A glutamate on an exposed strand marks the middle of this site on translation initiation factor IF-1 from Actinomycetota, offering a binder both a charged side chain and a backbone to pair with.

Target sequence: MSEKEQKIEVDGEVVESYKSGMYRIVLDNGHEALGYTAGKMRRYRIKILIGDRIKLELSPYDLTRGRIVYRYRESDGNVAQPPV

Starting nanobody: DVQLVESGGGLVNPGGSLRLSCAASGRDFSELTFGWFRQAPGKEREFVVAINANDFTFDAVSLEGRFTISRDNAKNTVYLQINSLRPEDTAVYYCASVRGPPDTIYVSRASYDYWGQGTLVTVSS

The two are predicted to dock like this:
């Protein structure tokens, strides 16, 4: 039995907004996934807009859908860029 | 903090195998997440495979399982085993690390705080 839950985190950009808190995300690795808000994001009514940078949490067993767990603030315009 | 030094790169024939090493210095090696990235000429650095503190591994699906990460906590060393080498695997390979929850793998290069200088793997065509 699996007692430990493993997760994949990947950053991406919101490119489309759907109904019911679902979004299309272009991930930093070039792939796309559907993101949804849940947990704290929904309880605190965090708004997700097209163009937002977000962190997506995926199950290793389903890389096409994930939970949006963080929204990067645009006011932090000097967010560190990954090495080229 | 953490310093990473890759080694083991070189020239190999197609179909061959190679093992890269990443020697890590600094504290709390067993608590770190490690990843391997690569950068081919003219391309962006891309995710290859990572291992978290729970020894769970996750690899890029496009690489068809040819890349295997492992770690040796006694030697503070992370390894990348590369099998069935192809010319398109020619790249500089980087070891990377980050402190985080032990159950998490990070795919985005921006999530990794510590980076080695890289080791070149050239697969003859």
């Amino acid at each position: 039995m699996s007692e430990k839950e493993q997760k994949i985190e990947v950053d991406g950009e919101v490119v489309e907004s759907y109904k019911s808190g679902m979004y299309r995300i272009v991930l930093d690795n070039g792939h796309e996934a559907l993101g949804y808000t849940a947990g704290k994001m929904r309880r605190y009514r965090i708004k997700i807009l097209i163009g937002d940078r977000i962190k997506l949490e995926l199950s290793p067993y389903d890389l096409t859908r994930g939970r949006i767990v963080y929204r990067y603030r645009e006011s932090d315009g000097n967010v560190a860029q990954p090495p080229v | 903090d953490v310093q990473l030094v890759e080694s083991g790169g070189g020239l190999v024939n197609p179909g061959g195998s190679l093992r890269l090493s990443c020697a890590a210095s600094g504290r709390d090696f067993s608590e770190l997440t490690f990843g391997w990235f690569r950068q081919a000429p003219g391309k962006e650095r891309e995710f290859v495979v990572a291992i978290n503190a729970n020894d769970f591994t996750f690899d890029a699906v496009s690489l068809e399982g040819r890349f295997t990460i492992s770690r040796d906590n006694a030697k503070n060393t992370v390894y990348l085993q590369i099998n069935s080498l192809r010319p398109e695997d020619t790249a500089v390979y980087y070891c990377a690390s980050v402190r985080g929850p032990p159950d998490t793998i990070y795919v985005s290069r921006a999530s990794y705080d510590y980076w080695g200088q890289g080791t070149l793997v050239t697969v003859s065509s």

All structures here are computed, and each change in binding reflects how a model rates the predicted interface, not a measurement. Numbering runs sequentially along each chain, without an antibody scheme.

That glutamate is target E9. The nanobody's CDR3 runs alongside it, making backbone hydrogen bonds to target K7 and E9, while CDR2 meets target Q6, I8, P60 and L63. Every substitution is in the nanobody, and each trial is compared with the reference, the best design so far.

Problem: What does Y106H do in CDR3?

Solution: Predicted affinity increases, and H106 joins the reference. Tyrosine rests against target E9, whereas histidine hydrogen-bonds to it. A compact polar ring plausibly suits the carboxylate better.

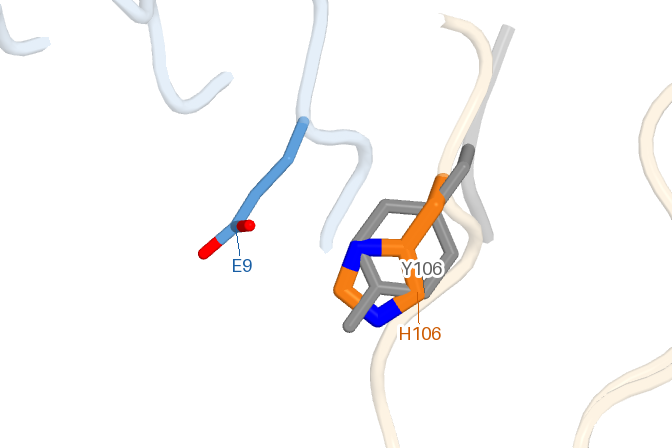
Y106H beside target E9, with the old side chain gray, the new one orange and target residues blue. Only one of the repeated predictions is pictured each time, with dashes for its possible hydrogen bonds; a bond that most other predictions lack is treated as absent in the text.

Problem: What if H106N and V107N place two asparagines in CDR3?

Solution: The variant scores far below the reference, and the model cannot place it confidently. H106 bonds to target E9, while V107 pairs with that residue's backbone and leans on target V10. Asparagine may suit this strand pairing poorly, but neither substitution is tested alone.

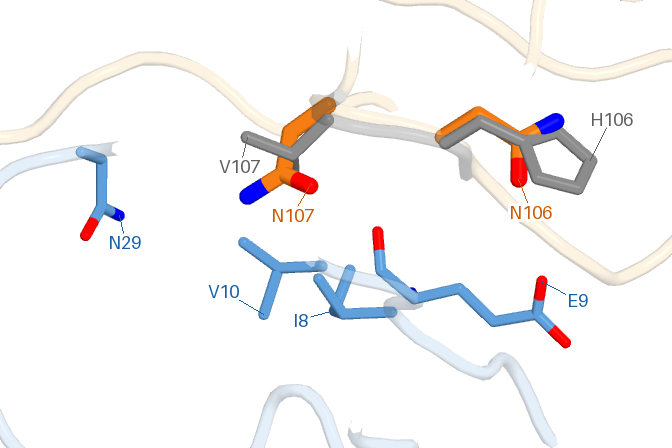
H106N and V107N overlaid on the reference pose, near target I8, E9 and V10.

Problem: How does F56W, a larger ring in CDR2, fare?

Solution: It is predicted to bind much worse. Tryptophan keeps phenylalanine's contacts with target Q6 and P60 and also reaches target I8, but binder I105 loses its hold on I8. The extra bulk may crowd CDR3.

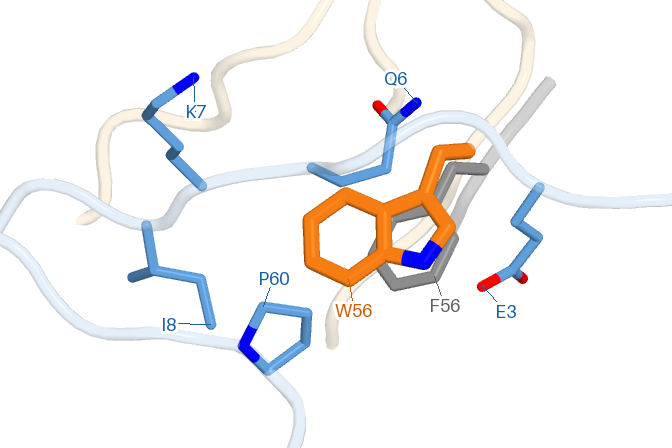
F56W with target Q6, I8 and P60.

Problem: What follows from F56Y together with S108F?

Solution: Predicted affinity decreases sharply, with no reliable pose. F56 gains a hydroxyl beside target Q6 and P60, while S108 loses the one suited to bonding with the backbone of target D11. Either could be responsible.

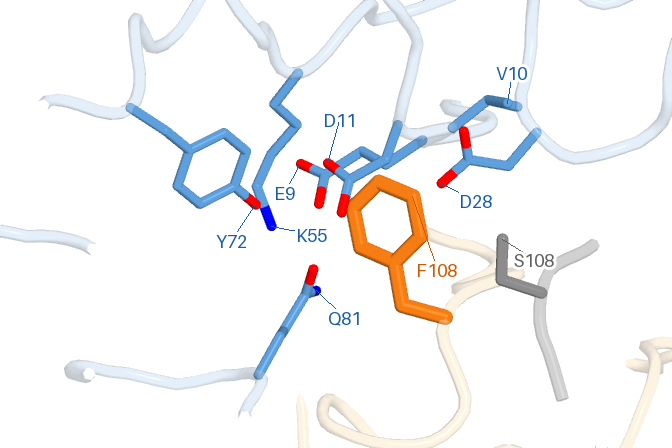
S108F near target V10, D11 and D28.

Problem: And N52Y in CDR2 with P102E in CDR3?

Solution: The pair is predicted to destabilize the complex greatly, leaving its geometry uncertain. In the reference, N52 hydrogen-bonds to target Q6, which P102 only grazes. Tyrosine may be too large for that bond, or the loop may need proline's rigidity.

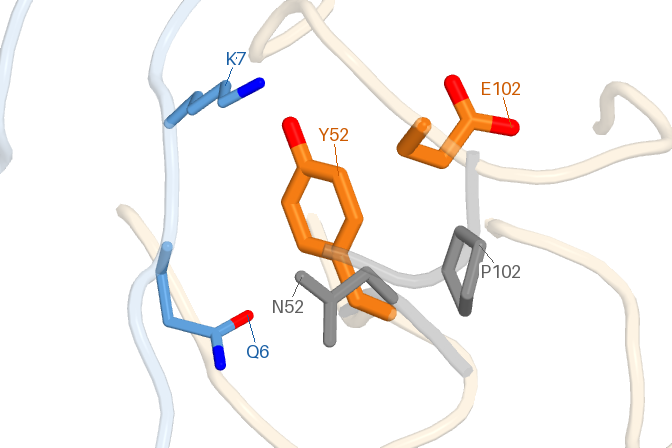
N52Y and P102E superimposed on the reference pose, beside target Q6 and K7.

Problem: How do N52L and S108N compare with the reference?

Solution: They score far below it, and no trustworthy pose emerges. Leucine's side chain cannot replace the hydrogen bond from N52 to target Q6, and asparagine may overshoot serine's short reach to target D11. Their effects cannot be separated.

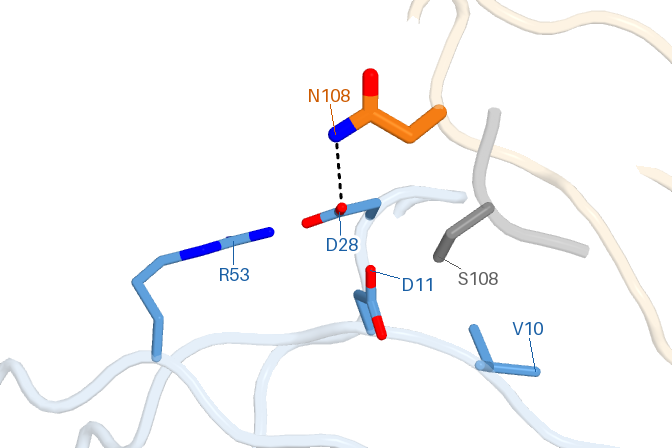
S108N among target V10, D11, D28 and R53.

Problem: What happens with V107R alone?

Solution: Predicted affinity is far lower, and the nanobody's placement is unresolved. Valine favors an extended strand, here paired with target E9, and offers a nonpolar surface to target V10. A long, charged arginine probably serves both roles poorly.

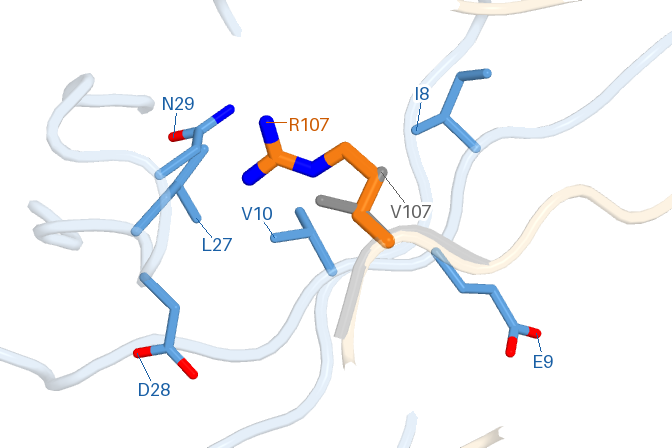
V107R laid onto the reference pose, near target E9, V10, D28 and N29.

Problem: What do D103N and A110G bring to CDR3?

Solution: The variant is predicted to bind better, so both carry forward. N103 keeps aspartate's contact with target Q6 and backbone bond to target K7, and adds a hydrogen bond to the backbone of target E5, where its amide can act as a donor. G110 gives up alanine's faint contact with target D11. The gain belongs to the pair.

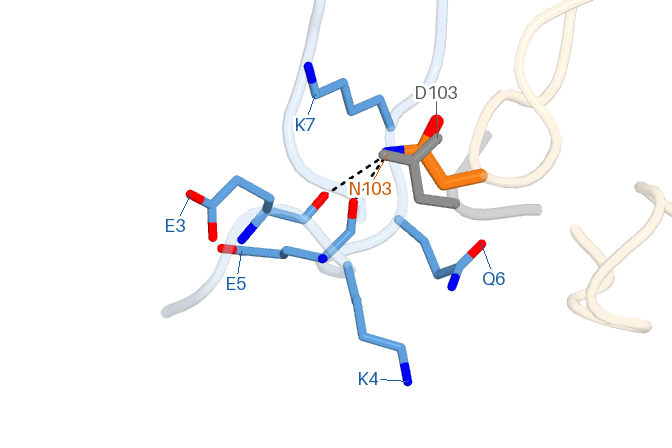
D103N alongside target E5, Q6 and K7.

Problem: What about two positive charges, F58K in CDR2 and P102R in CDR3?

Solution: Predicted affinity decreases. K58 still meets target I8 but loses phenylalanine's contact with target L63, while R102, like proline, just brushes target Q6. Binder V107 takes over from I105 against I8, and binder S111 bonds to target K55. These gains may not repay the loss of a ring on a hydrophobic patch.

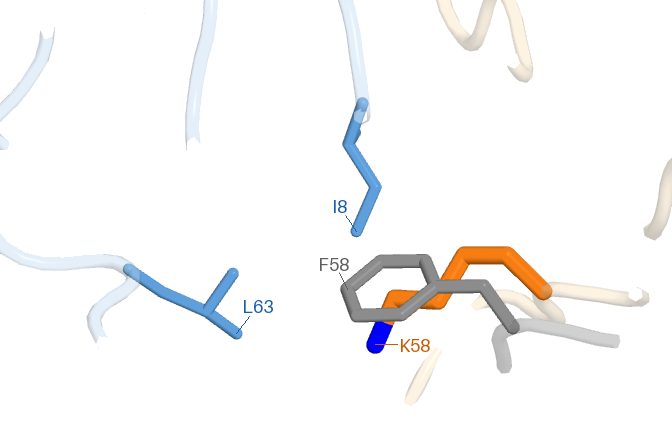
F58K with target I8 and L63.

Problem: What is the effect of F56R?

Solution: This substitution scores far below the reference. Arginine still touches target Q6 but leaves target P60, and binder N52 and N103 both lose their contacts with Q6. Phenylalanine seems to help hold this corner together.

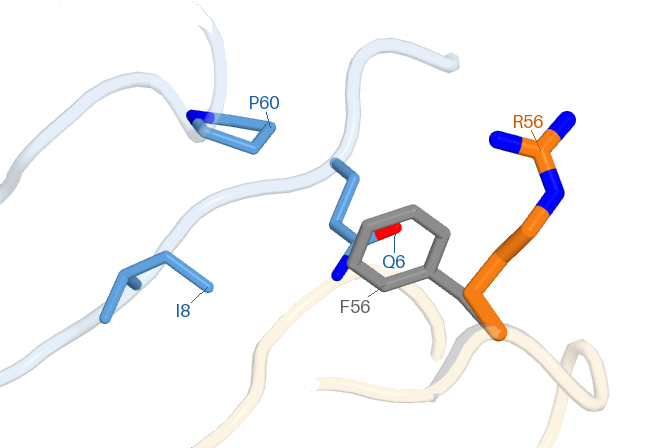
F56R with target Q6, I8 and P60.

Problem: Where do F56S and N103K lead?

Solution: The design is predicted to bind far worse, without a dependable pose. Serine is probably too small to span target Q6 and P60, and lysine replaces the amide bonded to target E5 with a positive charge near target K7. Both could contribute.

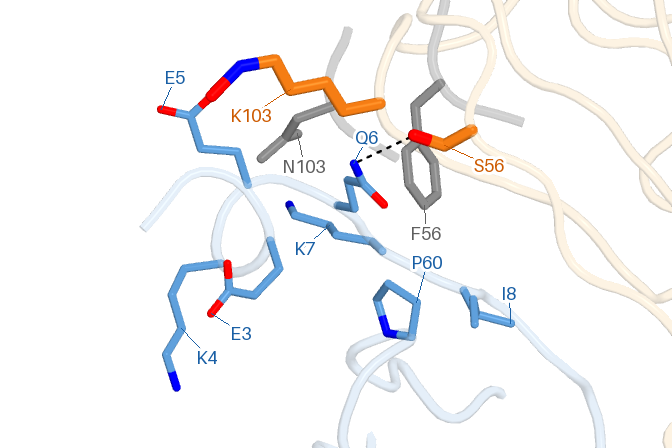
F56S and N103K near target E5, Q6, K7 and P60.

Problem: What comes of pairing N103D with S108F?

Solution: Predicted affinity is much lower, and the model settles on no clear arrangement. Aspartate removes the amide facing target E5, and phenylalanine removes the hydroxyl serving target D11 and D28. Since earlier designs dock with D103, suspicion falls mainly on S108F.

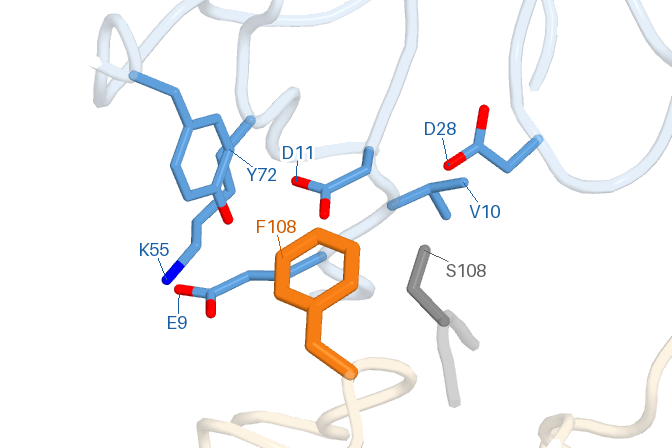
S108F near target D11, D28 and K55.

Problem: How does N54H in CDR2 perform?

Solution: Predicted affinity is about unchanged, and the reference keeps N54. Histidine turns a glancing contact with target Q6 into a hydrogen bond, but an extra bond does not guarantee a gain.

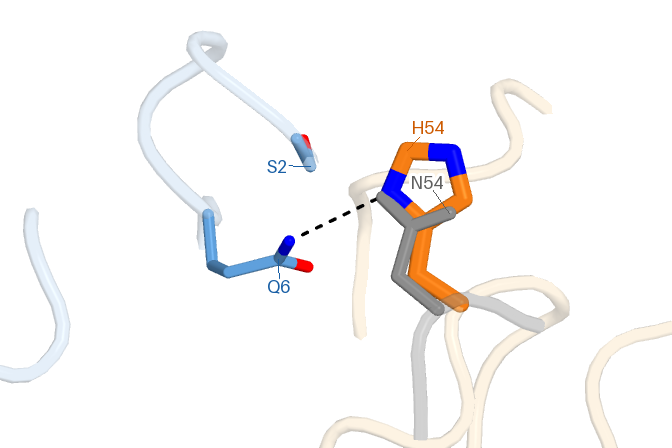
N54H beside target S2 and Q6.

Problem: What results from D28G in the nanobody's CDR1, with I105V in CDR3?

Solution: Together they are predicted to stabilize the complex, and both enter the reference. Binder position 28 has no lasting target contact before or after. V105 keeps isoleucine's backbone bonds to target K7 and E9 and its contact with target I8, which binder F56 now also reaches. The smaller valine may make room for that ring, though D28G could act indirectly.

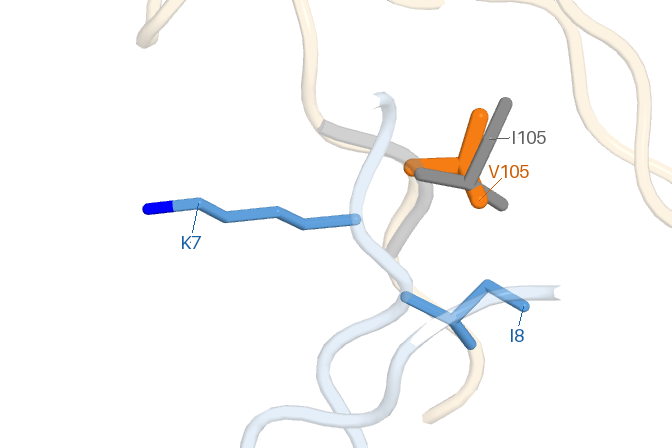
I105V beside target K7 and I8.

Problem: What if F58I accompanies a return to isoleucine, V105I?

Solution: Predicted affinity decreases steeply, and the pose becomes unreliable. Both reference residues lie against target I8, with F58 also covering target L63. Earlier designs accommodate I105, so losing the broad ring at 58 is the likelier cause.

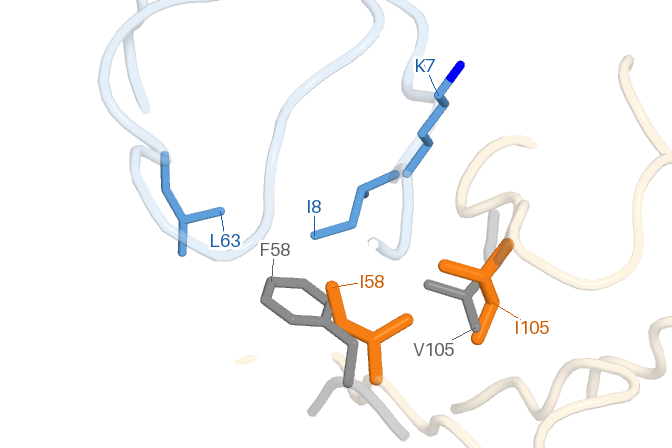
F58I and V105I around target K7, I8 and L63.

Problem: How does V105Q fare by itself?

Solution: It scores far below the reference, with no convincing docked structure. Valine and isoleucine both pair with target K7 and E9 while nestling against target I8. Glutamine, polar and lacking their branch near the backbone, probably supports that arrangement less well.

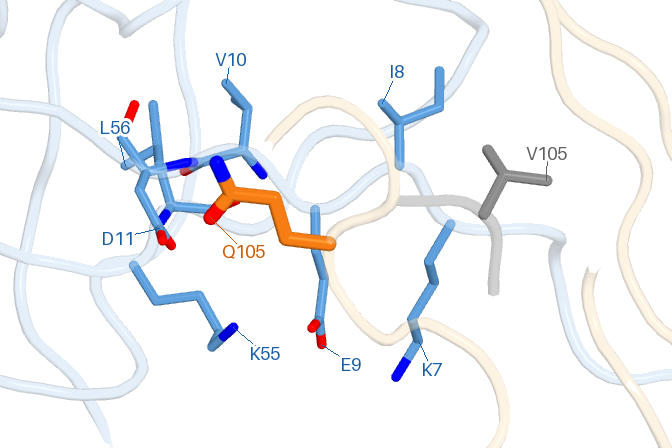
V105Q overlaid on the reference pose, near target K7, I8 and E9.

Problem: What do T104Q and S108K do in CDR3?

Solution: They are predicted to destabilize the complex severely, and its structure is left in doubt. T104 lies against target E9, and S108 bonds to target D11 and D28. Lysine might complement those acids yet be too long for serine's place, although T104Q may share the blame.

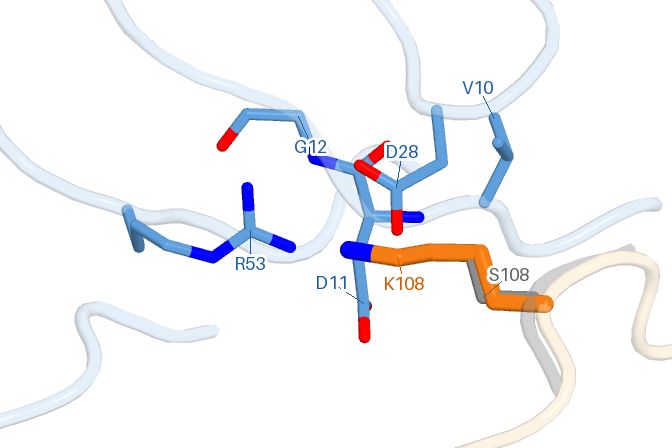
S108K superimposed on the reference pose, near target D11, D28 and R53.

Problem: What does N103D do on its own?

Solution: The variant scores about level with the reference, which retains N103. Aspartate keeps the contact with target Q6 and the backbone bond to target K7, trading the bond to target E5 for a salt bridge with K7. Binder N54 also gains a bond to Q6. This near tie cautions against crediting the earlier gain to D103N alone.

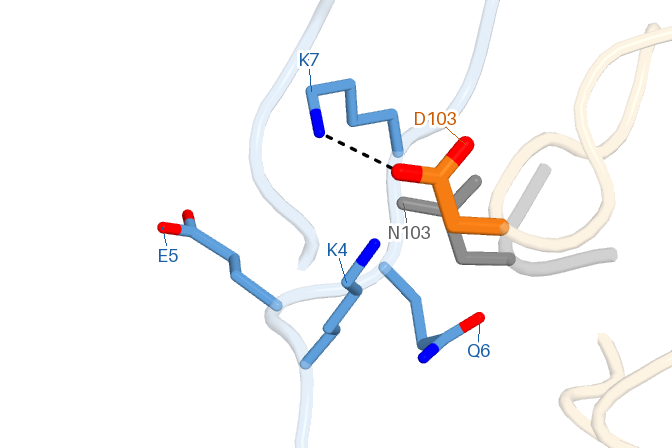
N103D alongside target E5, Q6 and K7.

The best design carries D28G, D103N, I105V, Y106H and A110G, and its predicted affinity is far higher than at the start. Its interface is modelled with moderate confidence, and H106 now rests on target E9 without the earlier hydrogen bond.

Final nanobody: DVQLVESGGGLVNPGGSLRLSCAASGRGFSELTFGWFRQAPGKEREFVVAINANDFTFDAVSLEGRFTISRDNAKNTVYLQINSLRPEDTAVYYCASVRGPPNTVHVSRGSYDYWGQGTLVTVSS

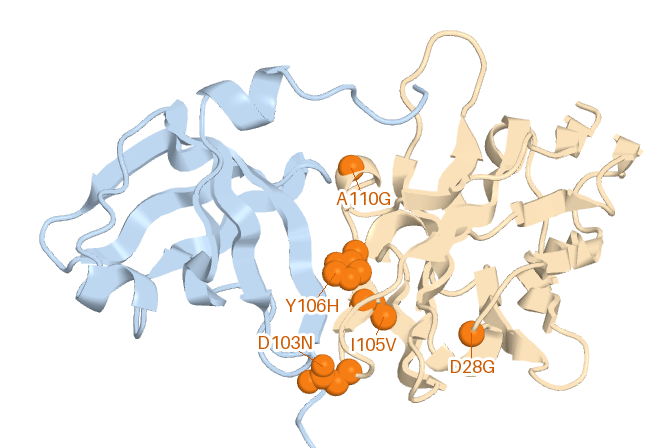
The final complex, with the target pale blue, the nanobody pale orange and side chains that differ from the start as orange spheres.

For this target, the predictions favor a CDR3 strand paired with the backbone of target K7 and E9. Small, branched, nonpolar residues at binder 105 and 107 suit target I8 and V10, histidine at 106 suits target E9, and either asparagine or aspartate serves at 103. In CDR2, they favor phenylalanines at 56 and 58 covering target Q6, I8, P60 and L63. They also support keeping binder N52 against target Q6 and the small, polar S108 against target D11 and D28, though the evidence for 52, 58 and 108 comes only from paired substitutions. The changes to avoid are long polar or charged side chains at 105 and 107, a larger ring or a charge at 56, and probably extra bulk at 108.